# Changing an antibody Fv against a GntR-family regulator

The target was a GntR-family transcriptional regulatory protein from the Terrabacteria group, or possibly one domain of it.

Target sequence: MKQSLDHQRPIFQQIKETIEENILNDAFPEEERVPSTNEFAKMYRINPATAAKGINQLVDHGILYKKRGIGMFVCAGAKEVLLTQRKEEFYNRFIVPLKKEAQHLGITVNELKELLDKGEIK

The site combined a helical face with neighbouring loops and strands.

Starting heavy (HC) and light (LC) chain sequences: VH: QVQLQQSGPRLVRPSQTLSLTCAISGDSISSFRVFWSWIRQSPSRGLEWLGRTTPFGSSDNKYAVSVESRITVNPDTSRNQFTLQLNSVTPEDTALYYCARVNVTPGEPFLFDYWGQGTLVTVSS VL: QSALTQPASVSGSPGQSITISCTGTSSDIGRHNYVHWYQQHPDKAPKVLLYEVNKRASGVSSRFSGSKSGNTASLTISGLQAEDQADYHCQSYASSELYVFGGGTKLTVL

Predicted complex (target, then binder):
Amino acid sequence: MKQSLDHQRPIFQQIKETIEENILNDAFPEEERVPSTNEFAKMYRINPATAAKGINQLVDHGILYKKRGIGMFVCAGAKEVLLTQRKEEFYNRFIVPLKKEAQHLGITVNELKELLDKGEIK
Amino acid sequence: QVQLQQSGPRLVRPSQTLSLTCAISGDSISSFRVFWSWIRQSPSRGLEWLGRTTPFGSSDNKYAVSVESRITVNPDTSRNQFTLQLNSVTPEDTALYYCARVNVTPGEPFLFDYWGQGTLVTVSS
Amino acid sequence: QSALTQPASVSGSPGQSITISCTGTSSDIGRHNYVHWYQQHPDKAPKVLLYEVNKRASGVSSRFSGSKSGNTASLTISGLQAEDQADYHCQSYASSELYVFGGGTKLTVL
Repeated sequence: MKQSLDHQRPIFQQIKETIEENILNDAFPEEERVPSTNEFAKMYRINPATAAKGINQLVDHGILYKKRGIGMFVCAGAKEVLLTQRKEEFYNRFIVPLKKEAQHLGITVNELKELLDKGEIK
Repeated sequence: QVQLQQSGPRLVRPSQTLSLTCAISGDSISSFRVFWSWIRQSPSRGLEWLGRTTPFGSSDNKYAVSVESRITVNPDTSRNQFTLQLNSVTPEDTALYYCARVNVTPGEPFLFDYWGQGTLVTVSS
Repeated sequence: QSALTQPASVSGSPGQSITISCTGTSSDIGRHNYVHWYQQHPDKAPKVLLYEVNKRASGVSSRFSGSKSGNTASLTISGLQAEDQADYHCQSYASSELYVFGGGTKLTVL
């Protein structure tokens, strides 16, 4: 679970991202209960309305659902939707810049594949 | 406008491999927010999802339990198309086969929003 | 043996309203709003009619509406017209089976 907040970004967005990350890493399993709005607000020392905004976006997008009087739960299929989104972000954030720099250096696609196979991941 | 155009044989003999192709226009097989699927339809079983491929490689492919030992779905990025191969067919595999795009974006998850025209495949001697 | 249960057929007269049911379990329709409906005319591919229970696809008449209660989703067609004669399929998502369809309902307009 991500423990610190970046003051330069909207807090409600970071609460949303924290919940998404915990779903992706199985800390919040599908069909299982997640912490309440008040529990998140207390944990991060933020206004409950701010926590609710982040959580409600996940409910609106079908990632979480409410059981009245019981709590908040991770929807079935939520991990697949989030993982697909995260893999697109990975491609755009890391793969695209990698390919552009390789092109600038005259590294061919086959040479790039060889470089990926060659070293240990440090 | 996304369009899916199917091709392949309409008659296959028992024990052979059924092979169908789905050509995509108006979208890319490499699009991150959609998966590409095969579905079949018969009077006895209705619509039955068979399998799908994704832009993330063959390790992400998933197949229905009923056919998983016999099915392969393969993308062809250079031709913007994907194929169905169903091995060791029997008359029970006679059906109307469709390719379809499935949406996996938040707000529309698991919706089959574009379908091919369908190919009636008969498995008989 | 469809994961979702639909009546095999329904019928109605022009101008009437009819409802087609789609019954699943607490693990699919009863859990979430991933409930979609497809309309299929003879010799045509299915096309999206409703998605997420009650949202109409582009160009779909407001005569088509959807709802769900418990483990059952419903498609309602008001002001029935001859061109509504078609097969109607519901679809949802289940963790173990992924994409699950109903057995389909043939609508006859009398």

Numbering ran sequentially along each chain, and residues without an HC or LC label belong to the target. Initially, the HC lay mainly along the helix from E80 to Y91, while the LC met E31, G62, Y65, A76 and G77. Structures and outcomes alike were computed rather than measured, with each change assessed from its predicted interface.

## 1. HC V104W

HC V104W produced a large predicted loss. The valine in CDR-H3 had rested against T84, whereas the tryptophan design could not be placed reliably on the target. An indole was probably too bulky this close to the helix.

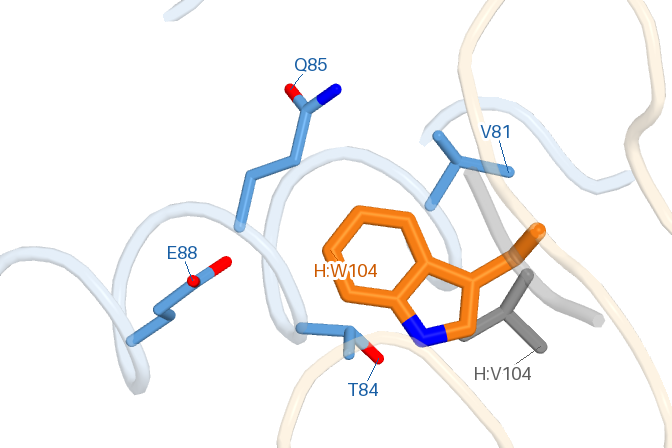
HC V104W near V81, T84, Q85 and E88, with the old side chain gray, the new one orange and target residues blue. Each close-up shows one of several predicted models, with close polar atoms joined by dashes; the text goes by what most predictions agree on, which may be fewer bonds.

## 2. LC Y34F

LC Y34F was predicted to be harmless but brought no gain, so it was not kept. Removing the hydroxyl in CDR-L1 exchanged a hydrogen bond to the G62 backbone for packing against G62, apparently an even trade.

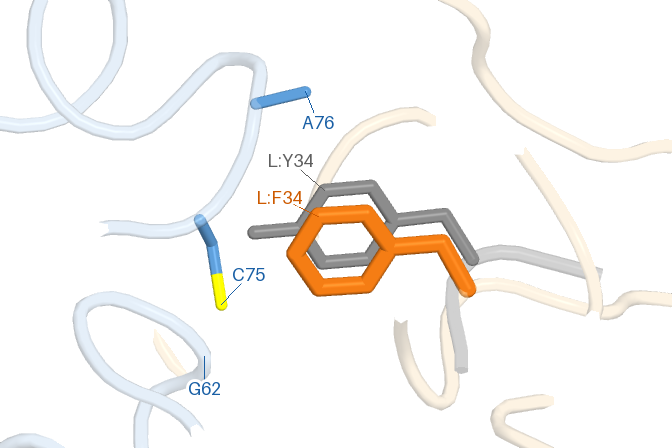
LC Y34F beside G62, C75 and A76.

## 3. HC R33M

With HC R33M, the modelled interaction became much weaker. The CDR-H1 arginine had lain against E88 and formed a salt bridge with it, while methionine yielded no dependable complex. Since methionine is also long and flexible, the missing charge was the likely cause.

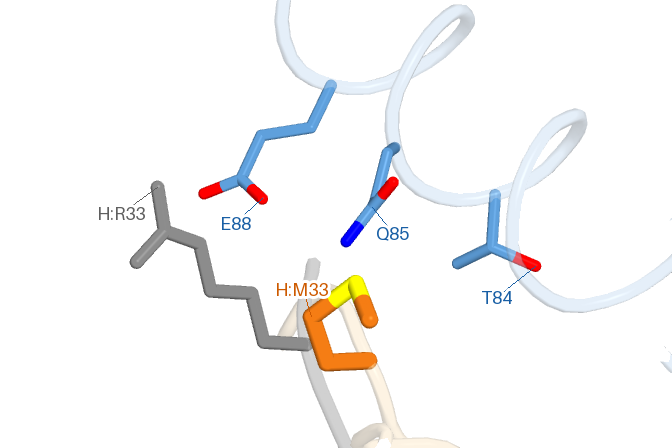
HC R33M with T84, Q85 and E88.

## 4. LC H32Q

LC H32Q gave a predicted gain and entered the working design. Histidine in CDR-L1 had only grazed A76. Glutamine settled against C75 and A76 and hydrogen-bonded to the A76 backbone, perhaps because its flexible amide could reach further. LC Y34 also gained packing against G62 and C75.

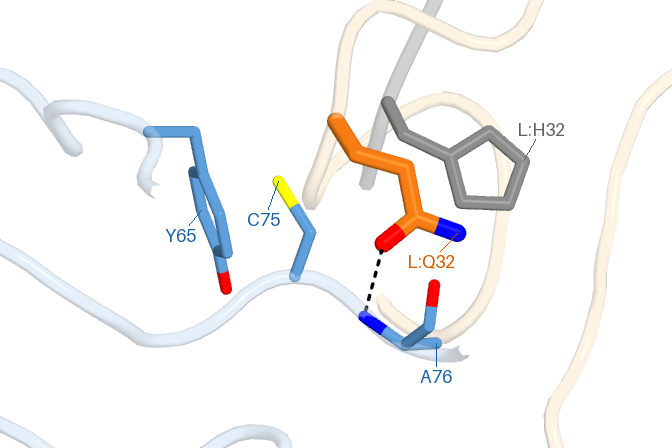
LC H32Q alongside Y65, C75 and A76.

## 5. HC E108I

HC E108I left the modelled interaction about the same and was set aside. Neither side chain made lasting contact with the target, which probably explains why this CDR-H3 position accepted both a charged and a hydrophobic residue.

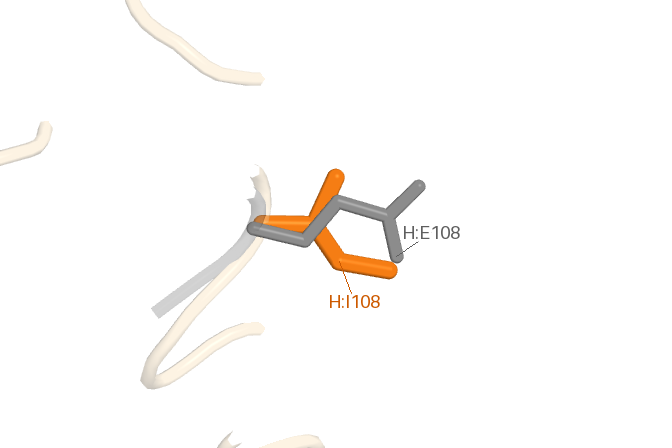
HC E108I, with no target residue near enough to draw.

## 6. LC R31W

LC R31W was predicted to be very harmful. Although close to the like-charged K67, this CDR-L1 arginine had made a salt bridge to E31 and a hydrogen bond to Y65, packing against both. With tryptophan, the antibody's placement became uncertain, plausibly through lost polar contacts, added bulk or both.

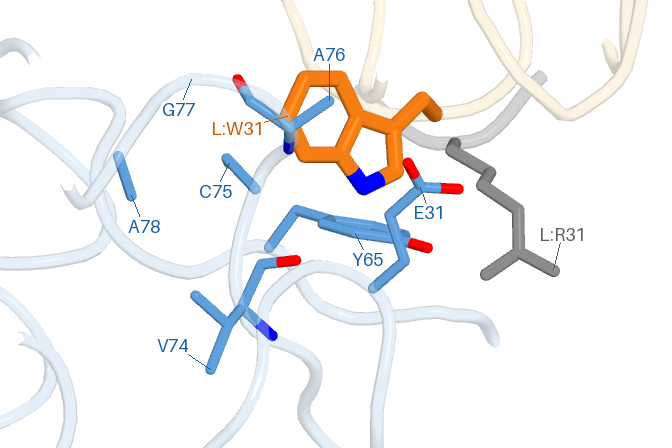
LC R31W laid onto the earlier design's pose, near E31, Y65 and V74 through A78.

## 7. LC S95M

LC S95M brought neither a predicted gain nor a loss, and serine stayed. Its hydrogen bond from CDR-L3 to E31 gave way to methionine packing against E30, E31 and A76, which seemed to compensate.

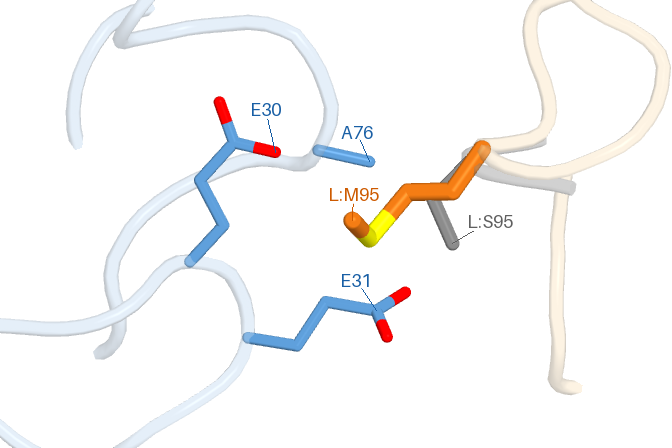
LC S95M next to E30, E31 and A76.

## 8. HC F32V

A large predicted loss followed HC F32V. The CDR-H1 ring had covered E88 and Y91, and the valine design found no convincing arrangement on the target. Valine was probably too short to span this end of the site.

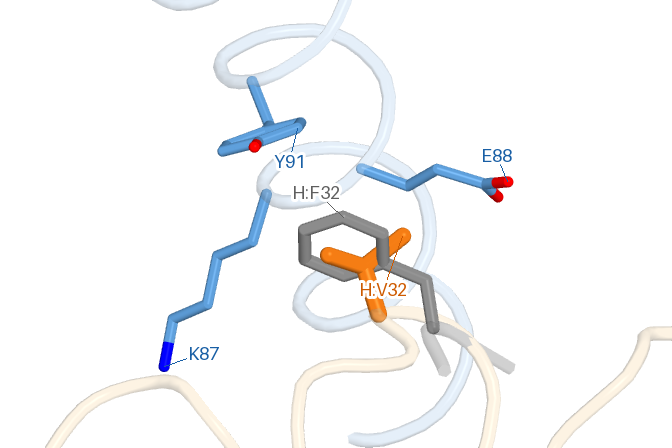
HC F32V with K87, E88 and Y91.

## 9. LC D28V

LC D28V made the modelled interaction stronger and joined LC H32Q in the working design. Neither residue at this CDR-L1 position steadily touched the target, so direct contacts did not explain the result.

Elsewhere, HC V104 shifted from V81 to T84, HC P109 met V81 and HC F110 met E80. HC R33 lost its packing against E88, as did HC F35 against E80. The benefit may have come from an indirect adjustment of the interface.

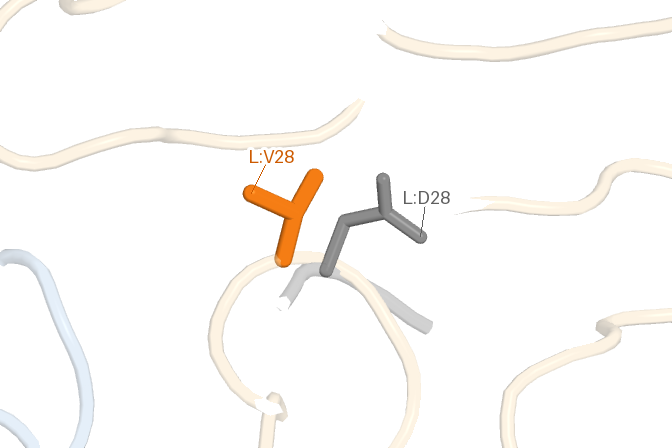
LC D28V, with no target residue close enough to show.

## 10. LC Y93K

LC Y93K was predicted to be harmful. Tyrosine in CDR-L3 had lain over A76 and G77, whereas lysine kept G77 and added a salt bridge to E80. Among other shifts, HC F110 left E80 and LC Q32 lost its hydrogen bond to A76. The new charge pair apparently could not replace the ring's fit.

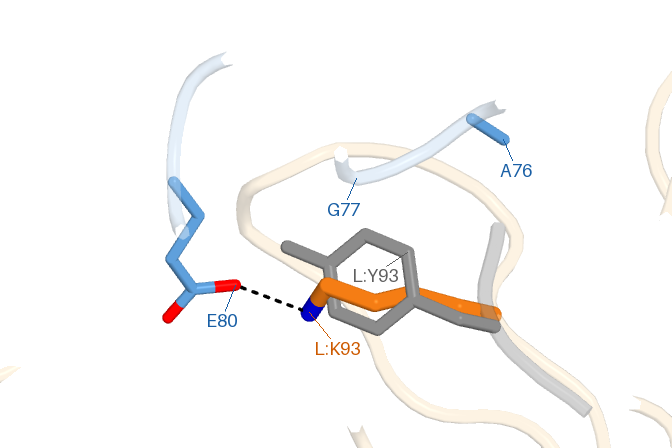
LC Y93K beside A76, G77 and E80.

## 11. LC Q32Y

The modelled interaction got weaker with LC Q32Y, so glutamine remained. Tyrosine preserved the hydrogen bond to the A76 backbone, added one to E31 and packed against Y65, C75 and A76. However, HC contacts rearranged, and those gained in design 9 disappeared. The larger ring may have improved its own fit at the expense of CDR-H3.

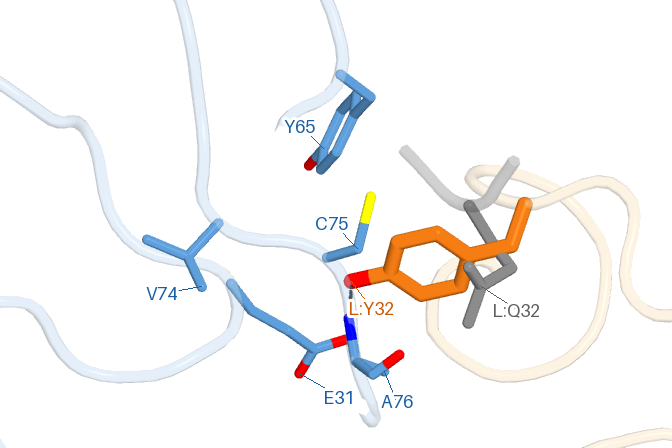
LC Q32Y among E31, Y65, C75 and A76.

## 12. HC P109L

HC P109L was predicted to be helpful and was carried into the working design. Both CDR-H3 residues touched V81, but leucine may have suited that hydrophobic surface better or relaxed the loop. LC Q32 gained packing against C75, and LC Y34 against C75 and G77. Meanwhile, HC P106 left V81, LC N33 left G62, and LC Q32 gave up its hydrogen bond to A76.

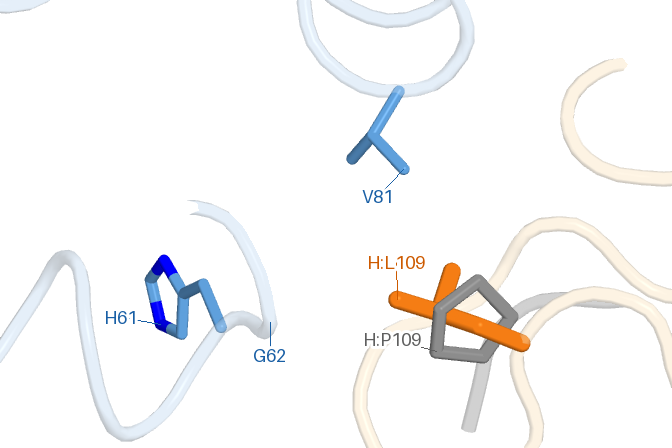
HC P109L near H61, G62 and V81.

## 13. LC S95F

LC S95F caused a large predicted loss. By then, serine hydrogen-bonded to E30, E31 and the A76 backbone, while phenylalanine merely leaned on E30. LC Y93 gained a hydrogen bond to E80, but LC Y34 and HC F110 lost packing. Methionine had been tolerated earlier, so the cause may have been the rigid ring or serine's larger role in this working design.

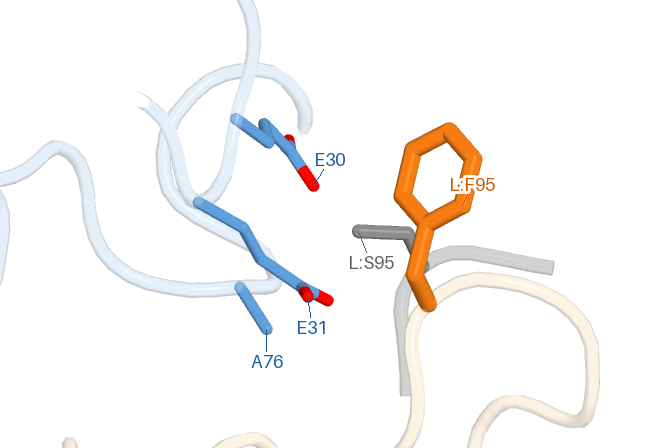
LC S95F with E30, E31 and A76.

## 14. HC F35S

HC F35S left the modelled interaction far weaker. The CDR-H1 phenylalanine had pressed against T84, whereas serine held no stable contact. LC Y34 also lost C75 and G77, and LC S95 its bond to A76, suggesting that the ring helped position both chains.

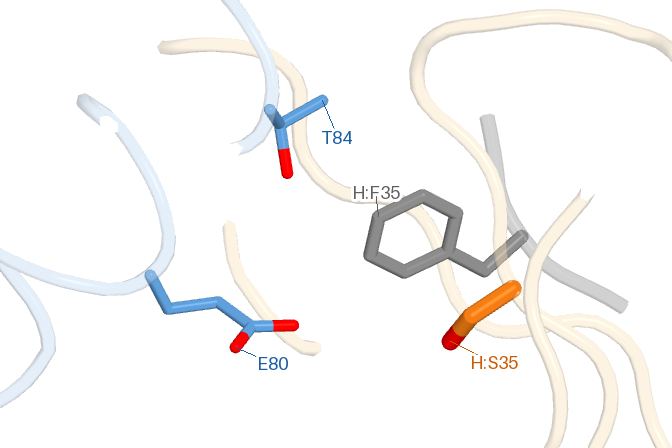
HC F35S beside E80 and T84.

## The final design

Design 12 was best overall, combining LC D28V/H32Q with HC P109L for a large predicted gain over the start.

Final sequences: VH: QVQLQQSGPRLVRPSQTLSLTCAISGDSISSFRVFWSWIRQSPSRGLEWLGRTTPFGSSDNKYAVSVESRITVNPDTSRNQFTLQLNSVTPEDTALYYCARVNVTPGELFLFDYWGQGTLVTVSS VL: QSALTQPASVSGSPGQSITISCTGTSSVIGRQNYVHWYQQHPDKAPKVLLYEVNKRASGVSSRFSGSKSGNTASLTISGLQAEDQADYHCQSYASSELYVFGGGTKLTVL

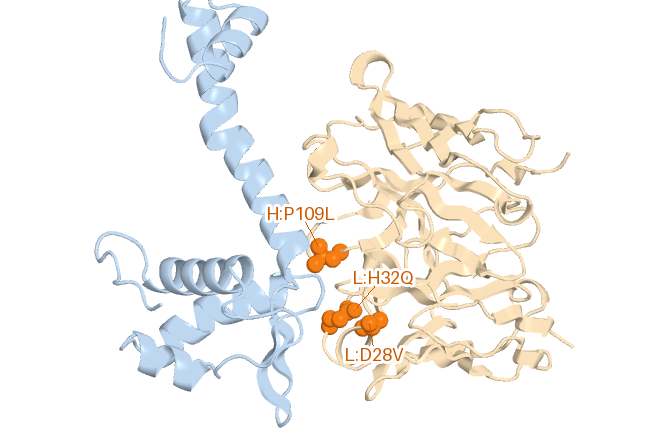
The final complex, with the target pale blue, the binder pale orange and side chains differing from the start as orange spheres.

## What this target wanted from a binder

Along the helix, the predictions favored complementary charges: HC R33 opposite E88, HC R52 opposite E80 and HC D60 opposite K87, although only the first was tested. They also favored aromatic rings at HC F32 and HC F35, a compact side chain at HC V104 against T84, and hydrophobic cover of V81 by HC L109 and the untested HC F110.

Across the loops and strands, they favored a long, flexible LC R31 by Y65, an amide at LC Q32 by C75, a ring at LC Y93 over A76 and G77, and a small hydrogen-bonding LC S95 by E30 and E31. LC Y34 could spare its hydroxyl in the starting design, and LC V28 was predicted to help without steady contact.

The predictions argued against placing bulky aromatics at HC V104, LC R31, LC Q32 or LC S95, replacing the rings at HC F32, HC F35 or LC Y93 with small or charged residues, and neutralizing HC R33. Extra contacts at one position did not ensure a predicted gain when the fit elsewhere suffered.